# Fitting a minibinder to a polyhydroxyalkanoic acid synthase

How does a small helical protein cover an oily surface that has charges all around it? That is the problem posed by this site on polyhydroxyalkanoic acid synthase from Dyella monticola, where leucine, isoleucine, methionine and phenylalanine lie close to both acidic and basic side chains.

The target sequence, which may be a single domain of the protein: MPSIDIRRPHQLSSAEAHAVIDKVAARMREKFDVQTQWQNEALTFQRPGINGKIAINSDEIHVSAQLGMLLSPLKSMIEQEIRRKLDEHFG

The starting minibinder, 86 residues long: SAEDRRKIRIVLAVNRANLRRIRRKYAGNGSPGGRRRQIEELLLAIEDAEIAIKLFVPDEARSTPAYLAAMAELERQRRRVEALMQ

Predicted structure:
Amino acid sequence: MPSIDIRRPHQLSSAEAHAVIDKVAARMREKFDVQTQWQNEALTFQRPGINGKIAINSDEIHVSAQLGMLLSPLKSMIEQEIRRKLDEHFG
Amino acid sequence: SAEDRRKIRIVLAVNRANLRRIRRKYAGNGSPGGRRRQIEELLLAIEDAEIAIKLFVPDEARSTPAYLAAMAELERQRRRVEALMQ
């Protein structure tokens, strides 16, 4: 099963990072019809074909996800877009 | 933009390849359970393509001819698959 595993440094406080990820989660729910939940310092998200989480660590954001077979050919494009979004929000 | 159009073309190419692969996977399975699973997989493939396009194409580009044509193609695919459910 192909997987996404991206780590990106950040210099925000925990509260600031949490607020950014809340905004991202709202956008994900609106655009992609996914379910999201906070579990401690990680936002989990689920829909058919993709499950994952965005974890806030003290100095990095860790995005991990499992892709179903139908999205696997797009893995590198999805990774690139995730990195671009992280740069927009945490740059 | 040209980059948005390129990403759409790639997603649609992957989508068409996924539909062909699913049809081959079930080609020798004419049972009602096989047909039901085939239909479910086809619909998921179409939904995944829609999600990928929405991920890659920014909101301001969603009124462009390329985006609208892509969504129309996915809708035609969906209608064809749903017709198999009768």

Each round makes one or two substitutions in the template, meaning the best design so far. All the structures and outcomes here are computed predictions about the interface, and none is a measurement.

Round 1. The binder gets glutamate in place of Arg62, which sits in helix 3 near the target's like-charged Lys31, and aspartate in place of Glu75, which is in helix 4 and makes no lasting target contact. The variant is predicted to be a better binder than the starting design and becomes the template. Glu62 only grazes Lys31, and Asp75 stays out of contact. Relief of charge repulsion is the likely reason, though neither substitution is tested alone.

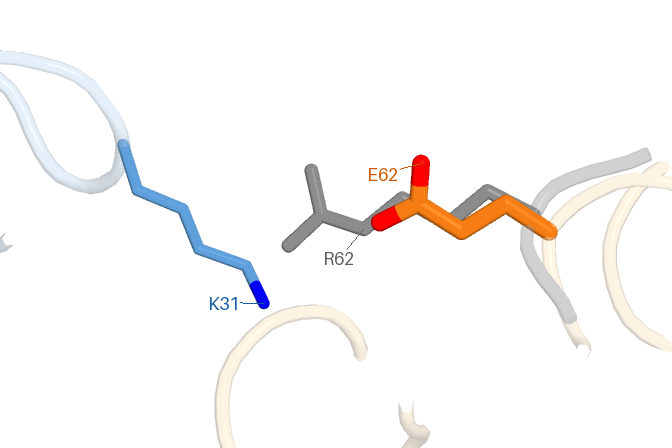
Glutamate in place of Arg62, with the old side chain in gray, the new one in orange and the target's Lys31 in blue. Only one of the repeated predictions is pictured each time, with dashes for its possible hydrogen bonds; the description keeps to bonds found in a majority of the models.

Round 2. Aspartate goes in place of Val11, a helix 1 residue that rests against the target's Leu74. This is expected to weaken binding severely, and the template stays. The variant cannot be placed on the target with confidence, so its contacts are unknown. Probably a carboxylate pays too much to shed its water beside a leucine.

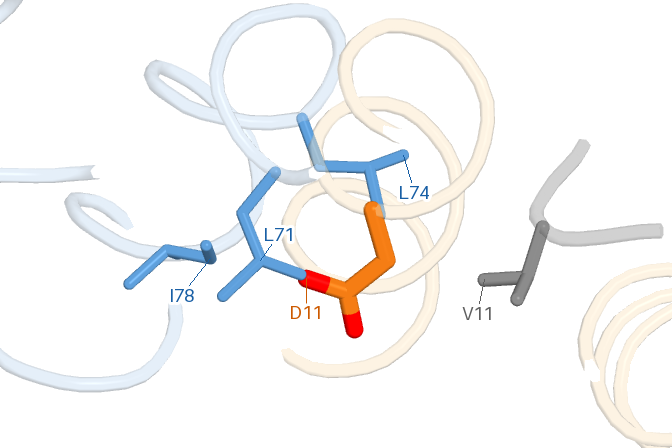
Aspartate in place of Val11, overlaid on the template's pose, with target Leu71, Leu74 and Ile78.

Round 3. Helix 2 receives phenylalanine in place of Leu55, which touches the target's Phe32, Ile78 and Glu81. One would expect this variant to bind more tightly than the template, and it is carried forward. Phe55 keeps those partners and also reaches the target's Lys85, while binder Glu47 ends up near the target's like-charged Asp33. The broad ring plausibly fills the space between the target's helices more fully.

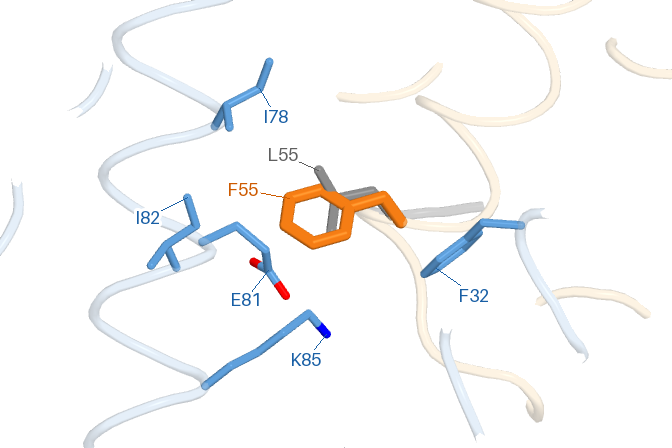
Phenylalanine in place of Leu55, among target Phe32, Ile78, Glu81, Ile82 and Lys85.

Round 4. This round puts glutamate in place of Val11, the neighbor of target Leu74, and serine in place of Asp48, a helix 2 residue that forms a salt bridge with target Arg47 and touches Leu71. Together they give a predicted affinity that is badly compromised, and neither is kept. Glu11 finds no stable partner, while Ser48 hydrogen bonds to the target's Arg47 and Pro48 backbone. The binder shifts: its Lys7 and Ile10 lose their contacts, its Ala49 meets target Leu70, and its Ile53 and Val57 meet target Leu74. Given round 2, the acid at position 11 is the likelier culprit, but serine may contribute.

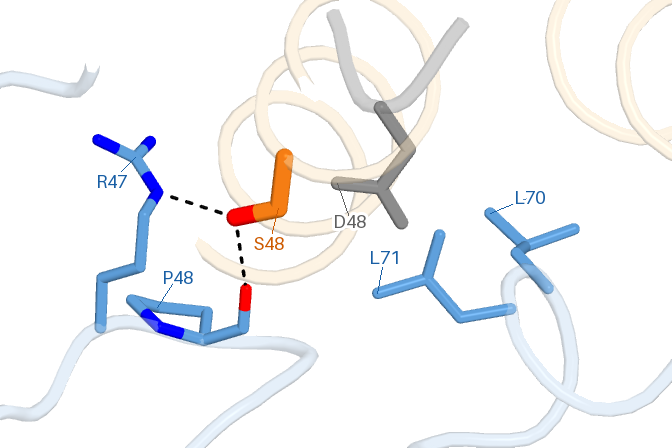
Serine in place of Asp48, with target Arg47, Pro48, Leu70 and Leu71.

Round 5. Methionine goes in place of Asp48, again removing the carboxylate that pairs with the target's Arg47 and lies against Leu71. The variant is modelled as a better binder and becomes the template. Met48 stretches across target Arg47, Gly49, Ile50, Leu70 and Leu71, and binder Glu47 settles against Arg47. The gain may come from that wider contact, or simply from taking a charge out of a largely nonpolar spot.

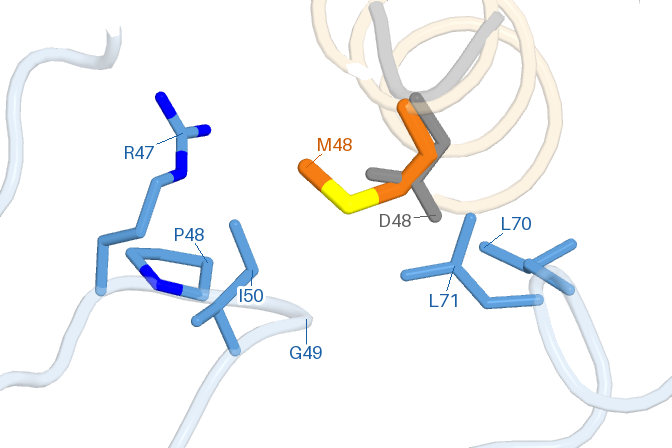
Methionine in place of Asp48, with target Arg47, Pro48, Gly49, Ile50, Leu70 and Leu71.

Round 6. Leucine is tried in place of Ala45, whose methyl group on helix 2 meets the target's Leu70. The substitution is expected to weaken binding and is dropped. Leu45 touches the same residue and gains no others. The contacts do not explain the loss, although crowding is possible.

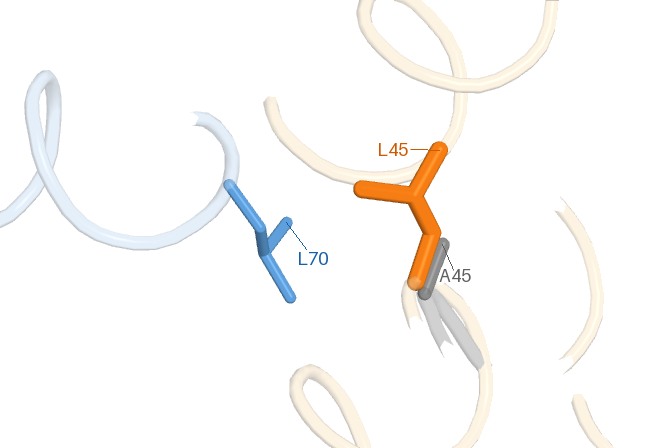
Leucine in place of Ala45, beside target Leu70.

Round 7. Next door, histidine goes in place of Leu44, which lies against the target's Pro48 and Leu70. One would expect the variant to bind about as tightly as the template, which is retained. His44 keeps both neighbors, suggesting that a more polar side chain of similar bulk can do this job.

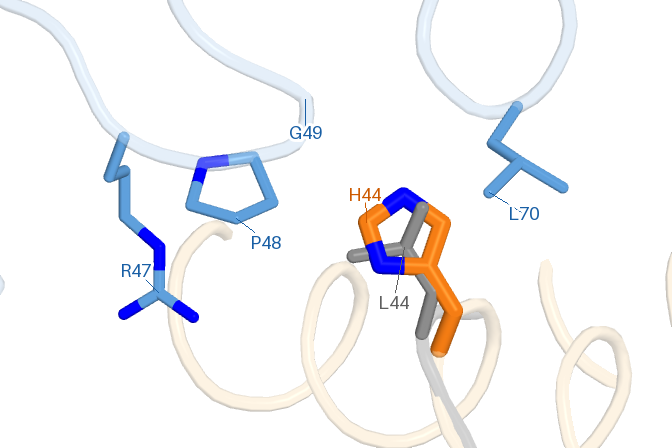
Histidine in place of Leu44, with target Arg47, Pro48, Gly49 and Leu70.

Round 8. The binder takes tyrosine in place of Asn18 and phenylalanine in place of Ile51. Asn18, on helix 1, touches the target's Leu70 and hydrogen bonds to its backbone, while Ile51, on helix 2, contacts target Phe32, Arg47 and Ile50. The pair lowers the computed affinity and is set aside. Tyr18 bonds to the backbone of target Met69 instead and touches Leu70 and Pro73, and Phe51 trades target Ile50 for Leu71. Binder Val14, Leu44 and Glu47 each lose some contact. The larger rings may disturb the surrounding fit, but their effects cannot be separated.

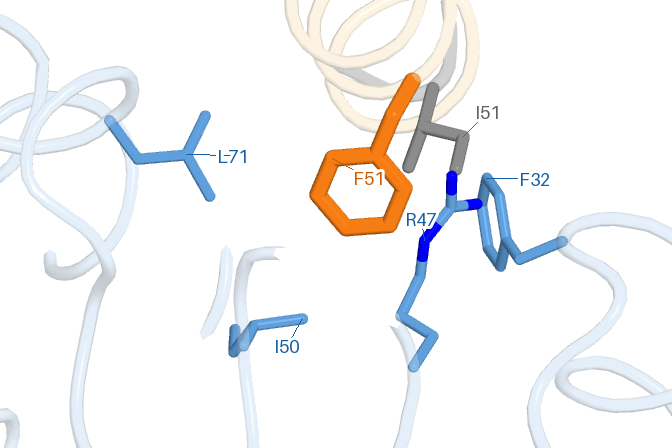
Phenylalanine in place of Ile51, with target Phe32, Arg47, Ile50 and Leu71.

Round 9. Lysine goes in place of Asn18, so the only change is to the amide that bonds to the target's Leu70 backbone. The variant is predicted to be a far worse binder than the template and is discarded. Lys18 still makes that hydrogen bond and touches target Leu70 and Pro73. Elsewhere, binder Leu44, Glu47 and Ile51 lose their close fit with target Pro48, Arg47 and Phe32 respectively, binder Lys54 meets Phe32, and binder Lys7 nears the target's like-charged Arg84. A long, charged side chain here may unsettle the wider interface even while the hydrogen bond survives.

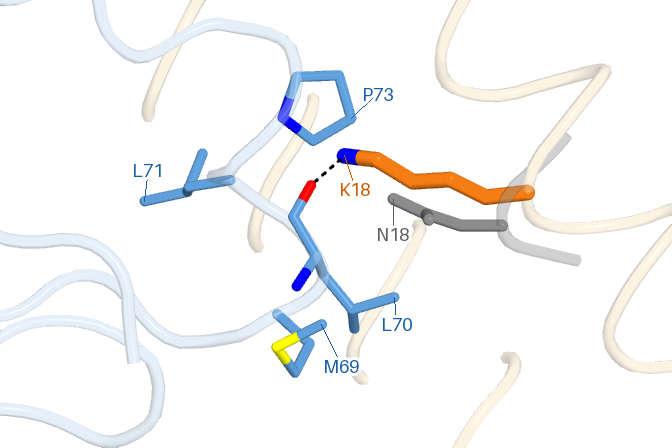
Lysine in place of Asn18, with target Met69, Leu70, Leu71 and Pro73.

Round 10. Valine in place of Ile51 shortens a side chain that touches the target's Phe32, Arg47 and Ile50. This is expected to leave binding about as it is, and the template keeps isoleucine. Val51 reaches only Phe32, so the other contacts seem to add little.

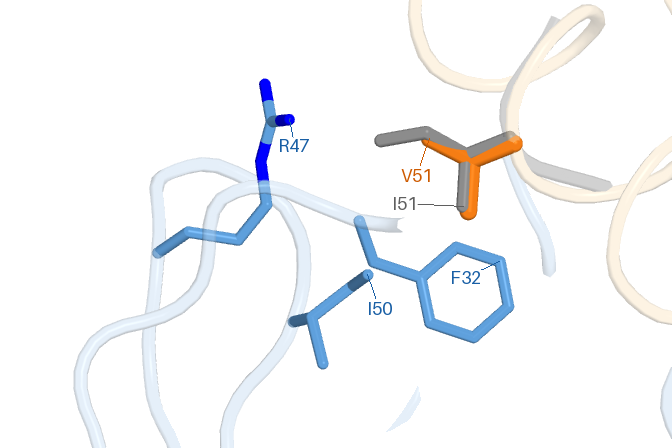
Valine in place of Ile51, with target Phe32, Arg47 and Ile50.

Round 11. At the end of helix 2, methionine goes in place of Phe56, which leans on the target's Met77, Ile78 and Glu81. One would expect binding about as tight as before, so the template stands. Met56 holds on to Met77 and Ile78 but not Glu81. An aromatic ring appears to be optional here.

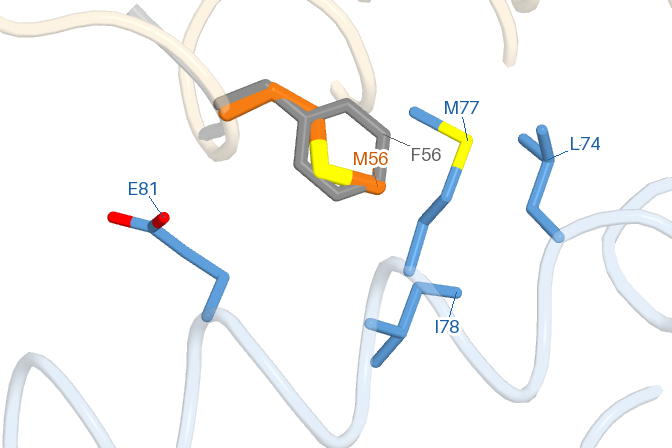
Methionine in place of Phe56, with target Leu74, Met77, Ile78 and Glu81.

Round 12. Helix 1 gets glutamate in place of Lys7 and proline in place of Val14. Lys7 touches the target's Met77 and forms a salt bridge with Glu81, while Val14 sits against target Pro73 and Leu74. With both introduced, the predicted affinity is compromised, and the template is unchanged. Glu7 keeps Met77 but faces Glu81 with a like charge, and Pro14 loses Leu74. Either repulsion or proline's tendency to distort a helix could be responsible.

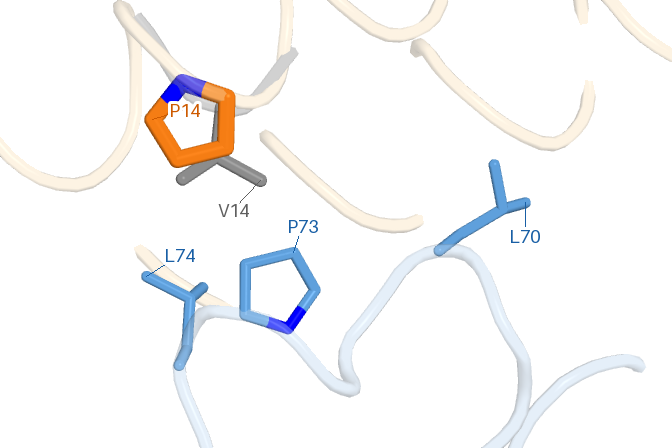
Proline in place of Val14, with target Leu70, Pro73 and Leu74.

Round 13. Aspartate goes in place of Phe55, the ring lying among the target's Phe32, Ile78, Glu81 and Lys85. The variant is modelled as a much worse binder, so phenylalanine stays. Asp55 still touches Phe32 and forms a salt bridge with Lys85, but it loses Ile78 and sits near the negative Glu81. Binder Lys7 also loses its bridge to Glu81, and contacts around target Arg47 loosen. The new ion pair apparently cannot make up for repulsion and lost nonpolar surface.

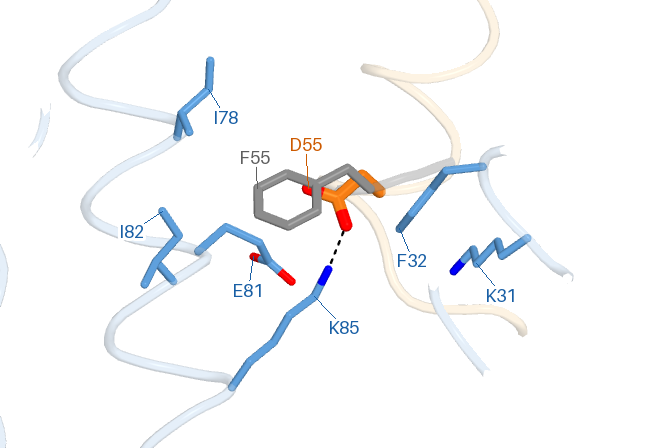
Aspartate in place of Phe55, with target Lys31, Phe32, Ile78, Glu81, Ile82 and Lys85.

Round 14. Threonine is tried in place of Phe56, whose ring covers the target's Met77, Ile78 and Glu81. The substitution is expected to make little difference to binding and is not adopted. Thr56 touches Met77 alone. With methionine also tolerated, this position seems to depend little on bulk.

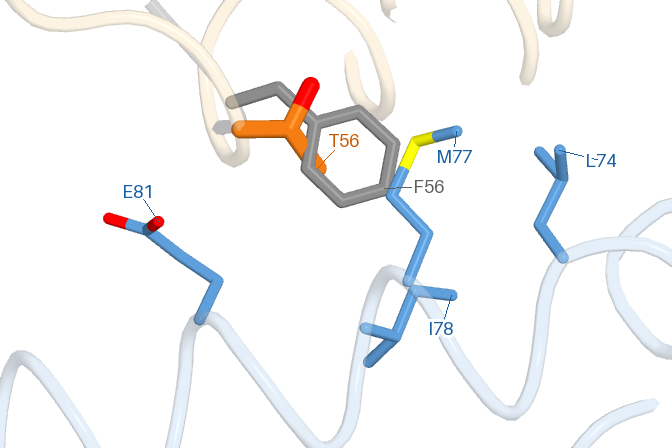
Threonine in place of Phe56, with target Leu74, Met77, Ile78 and Glu81.

Round 15. Glutamate in place of Lys7 returns on its own, reversing the charge of a residue that touches target Met77 and pairs with Glu81. One would expect this variant to bind about as tightly as the template, which stays. Glu7 keeps the Met77 contact and sits near Glu81 despite their like charges, perhaps because water screens them. By inference, the loss in round 12 owes more to the proline.

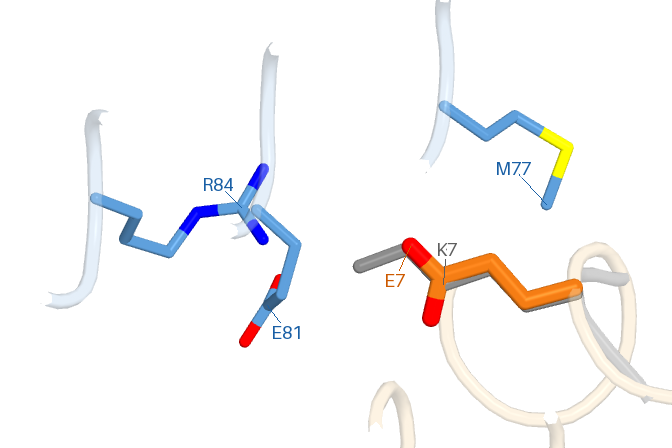
Glutamate in place of Lys7, with target Met77, Glu81 and Arg84.

Round 16. The binder gets tryptophan in place of Phe55, which contacts target Phe32, Ile78, Glu81 and Lys85, and threonine in place of Val57, a loop residue that just brushes target Lys31. The computed affinity falls, and neither substitution is kept. Trp55 loses Ile78 while holding the rest, and the Thr57 backbone hydrogen bonds to Lys31. Tryptophan may be too large to sit as phenylalanine does, though threonine could share the blame.

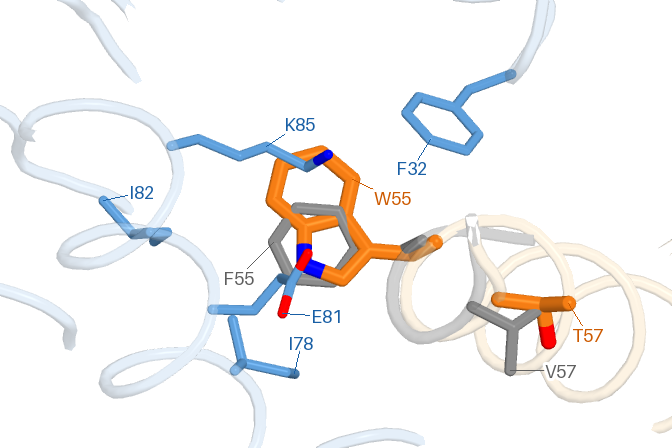
Tryptophan in place of Phe55 and threonine in place of Val57, with target Phe32, Ile78, Glu81, Ile82 and Lys85.

Round 17. Asparagine goes in place of Met48, which spans the target's Arg47, Gly49, Ile50, Leu70 and Leu71. The variant is predicted to be about as good a binder as the template, and methionine remains. Asn48 exchanges those contacts for hydrogen bonds to target Arg47 and the Pro48 backbone. Binder Glu47 fits less closely against Arg47, and binder Lys54 loses a backbone hydrogen bond to target Lys31. Since asparagine is nearly a neutral aspartate, the gain in round 5 may owe more to removing the charge than to adding nonpolar bulk.

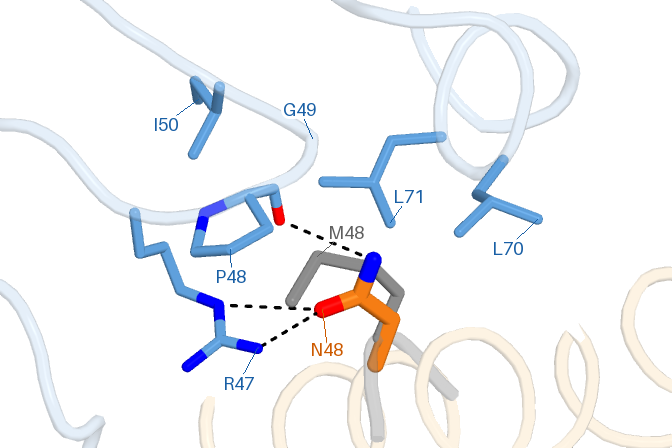
Asparagine in place of Met48, with target Arg47, Pro48, Gly49, Ile50, Leu70 and Leu71.

Round 18. Isoleucine goes in place of Glu47, a helix 2 residue that lies along the target's Arg47, forms a salt bridge with it and sits near the acidic Asp33. This is expected to leave binding much as it is, and the template holds. Ile47 makes only glancing contact with Arg47. Losing an attraction and a repulsion together may roughly cancel out.

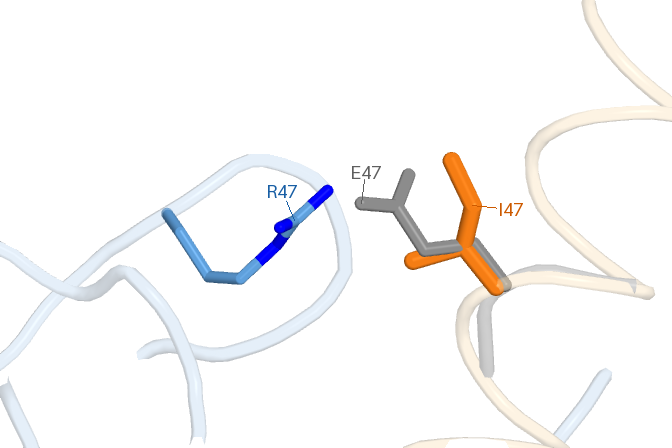
Isoleucine in place of Glu47, beside target Arg47.

The best design overall is the template from round 5, carrying Met48, Phe55, Glu62 and Asp75. It is predicted to bind far better than the starting design, and its interface is modelled with confidence. In that model, binder Glu62 forms a salt bridge with target Lys31, and binder Asp59 pairs with both Lys31 and Arg27.

The final sequence: SAEDRRKIRIVLAVNRANLRRIRRKYAGNGSPGGRRRQIEELLLAIEMAEIAIKFFVPDEAESTPAYLAAMAELDRQRRRVEALMQ

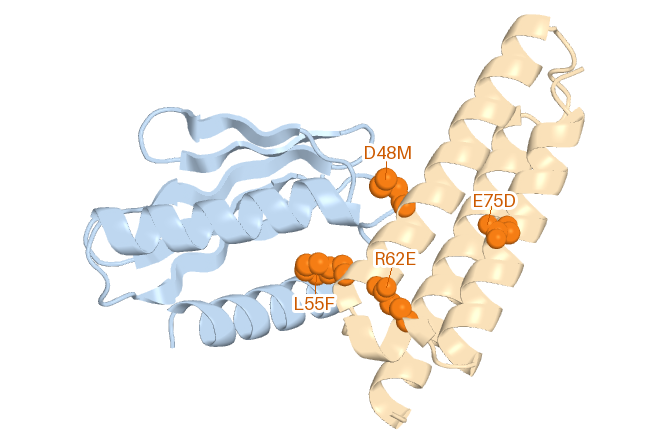
The whole final complex, with the target in pale blue, the binder in pale orange and the side chains that differ from the start as orange spheres.

So what does this target want from a binder? The predictions favor an uncharged center built from helices 1 and 2. At binder position 55 they prefer phenylalanine, reaching target Phe32, Ile78 and Lys85. At position 48 they prefer a neutral side chain, either methionine for broad contact or asparagine for hydrogen bonds. Along the target's loop from Leu70 to Leu74, they favor keeping the binder's compact Val11, Val14, Asn18 and Ala45.

Binder positions 7, 44, 47, 51 and 56 each accept at least one substitution with little predicted change, and acidic residues on helix 3 appear to suit the target's Arg27 and Lys31. The predictions argue most strongly against an acid at binder position 11 or 55 and lysine at 18. They also disfavor leucine at 45 and, on the weaker evidence of paired substitutions, proline at 14 and larger rings at 18, 51 and 55.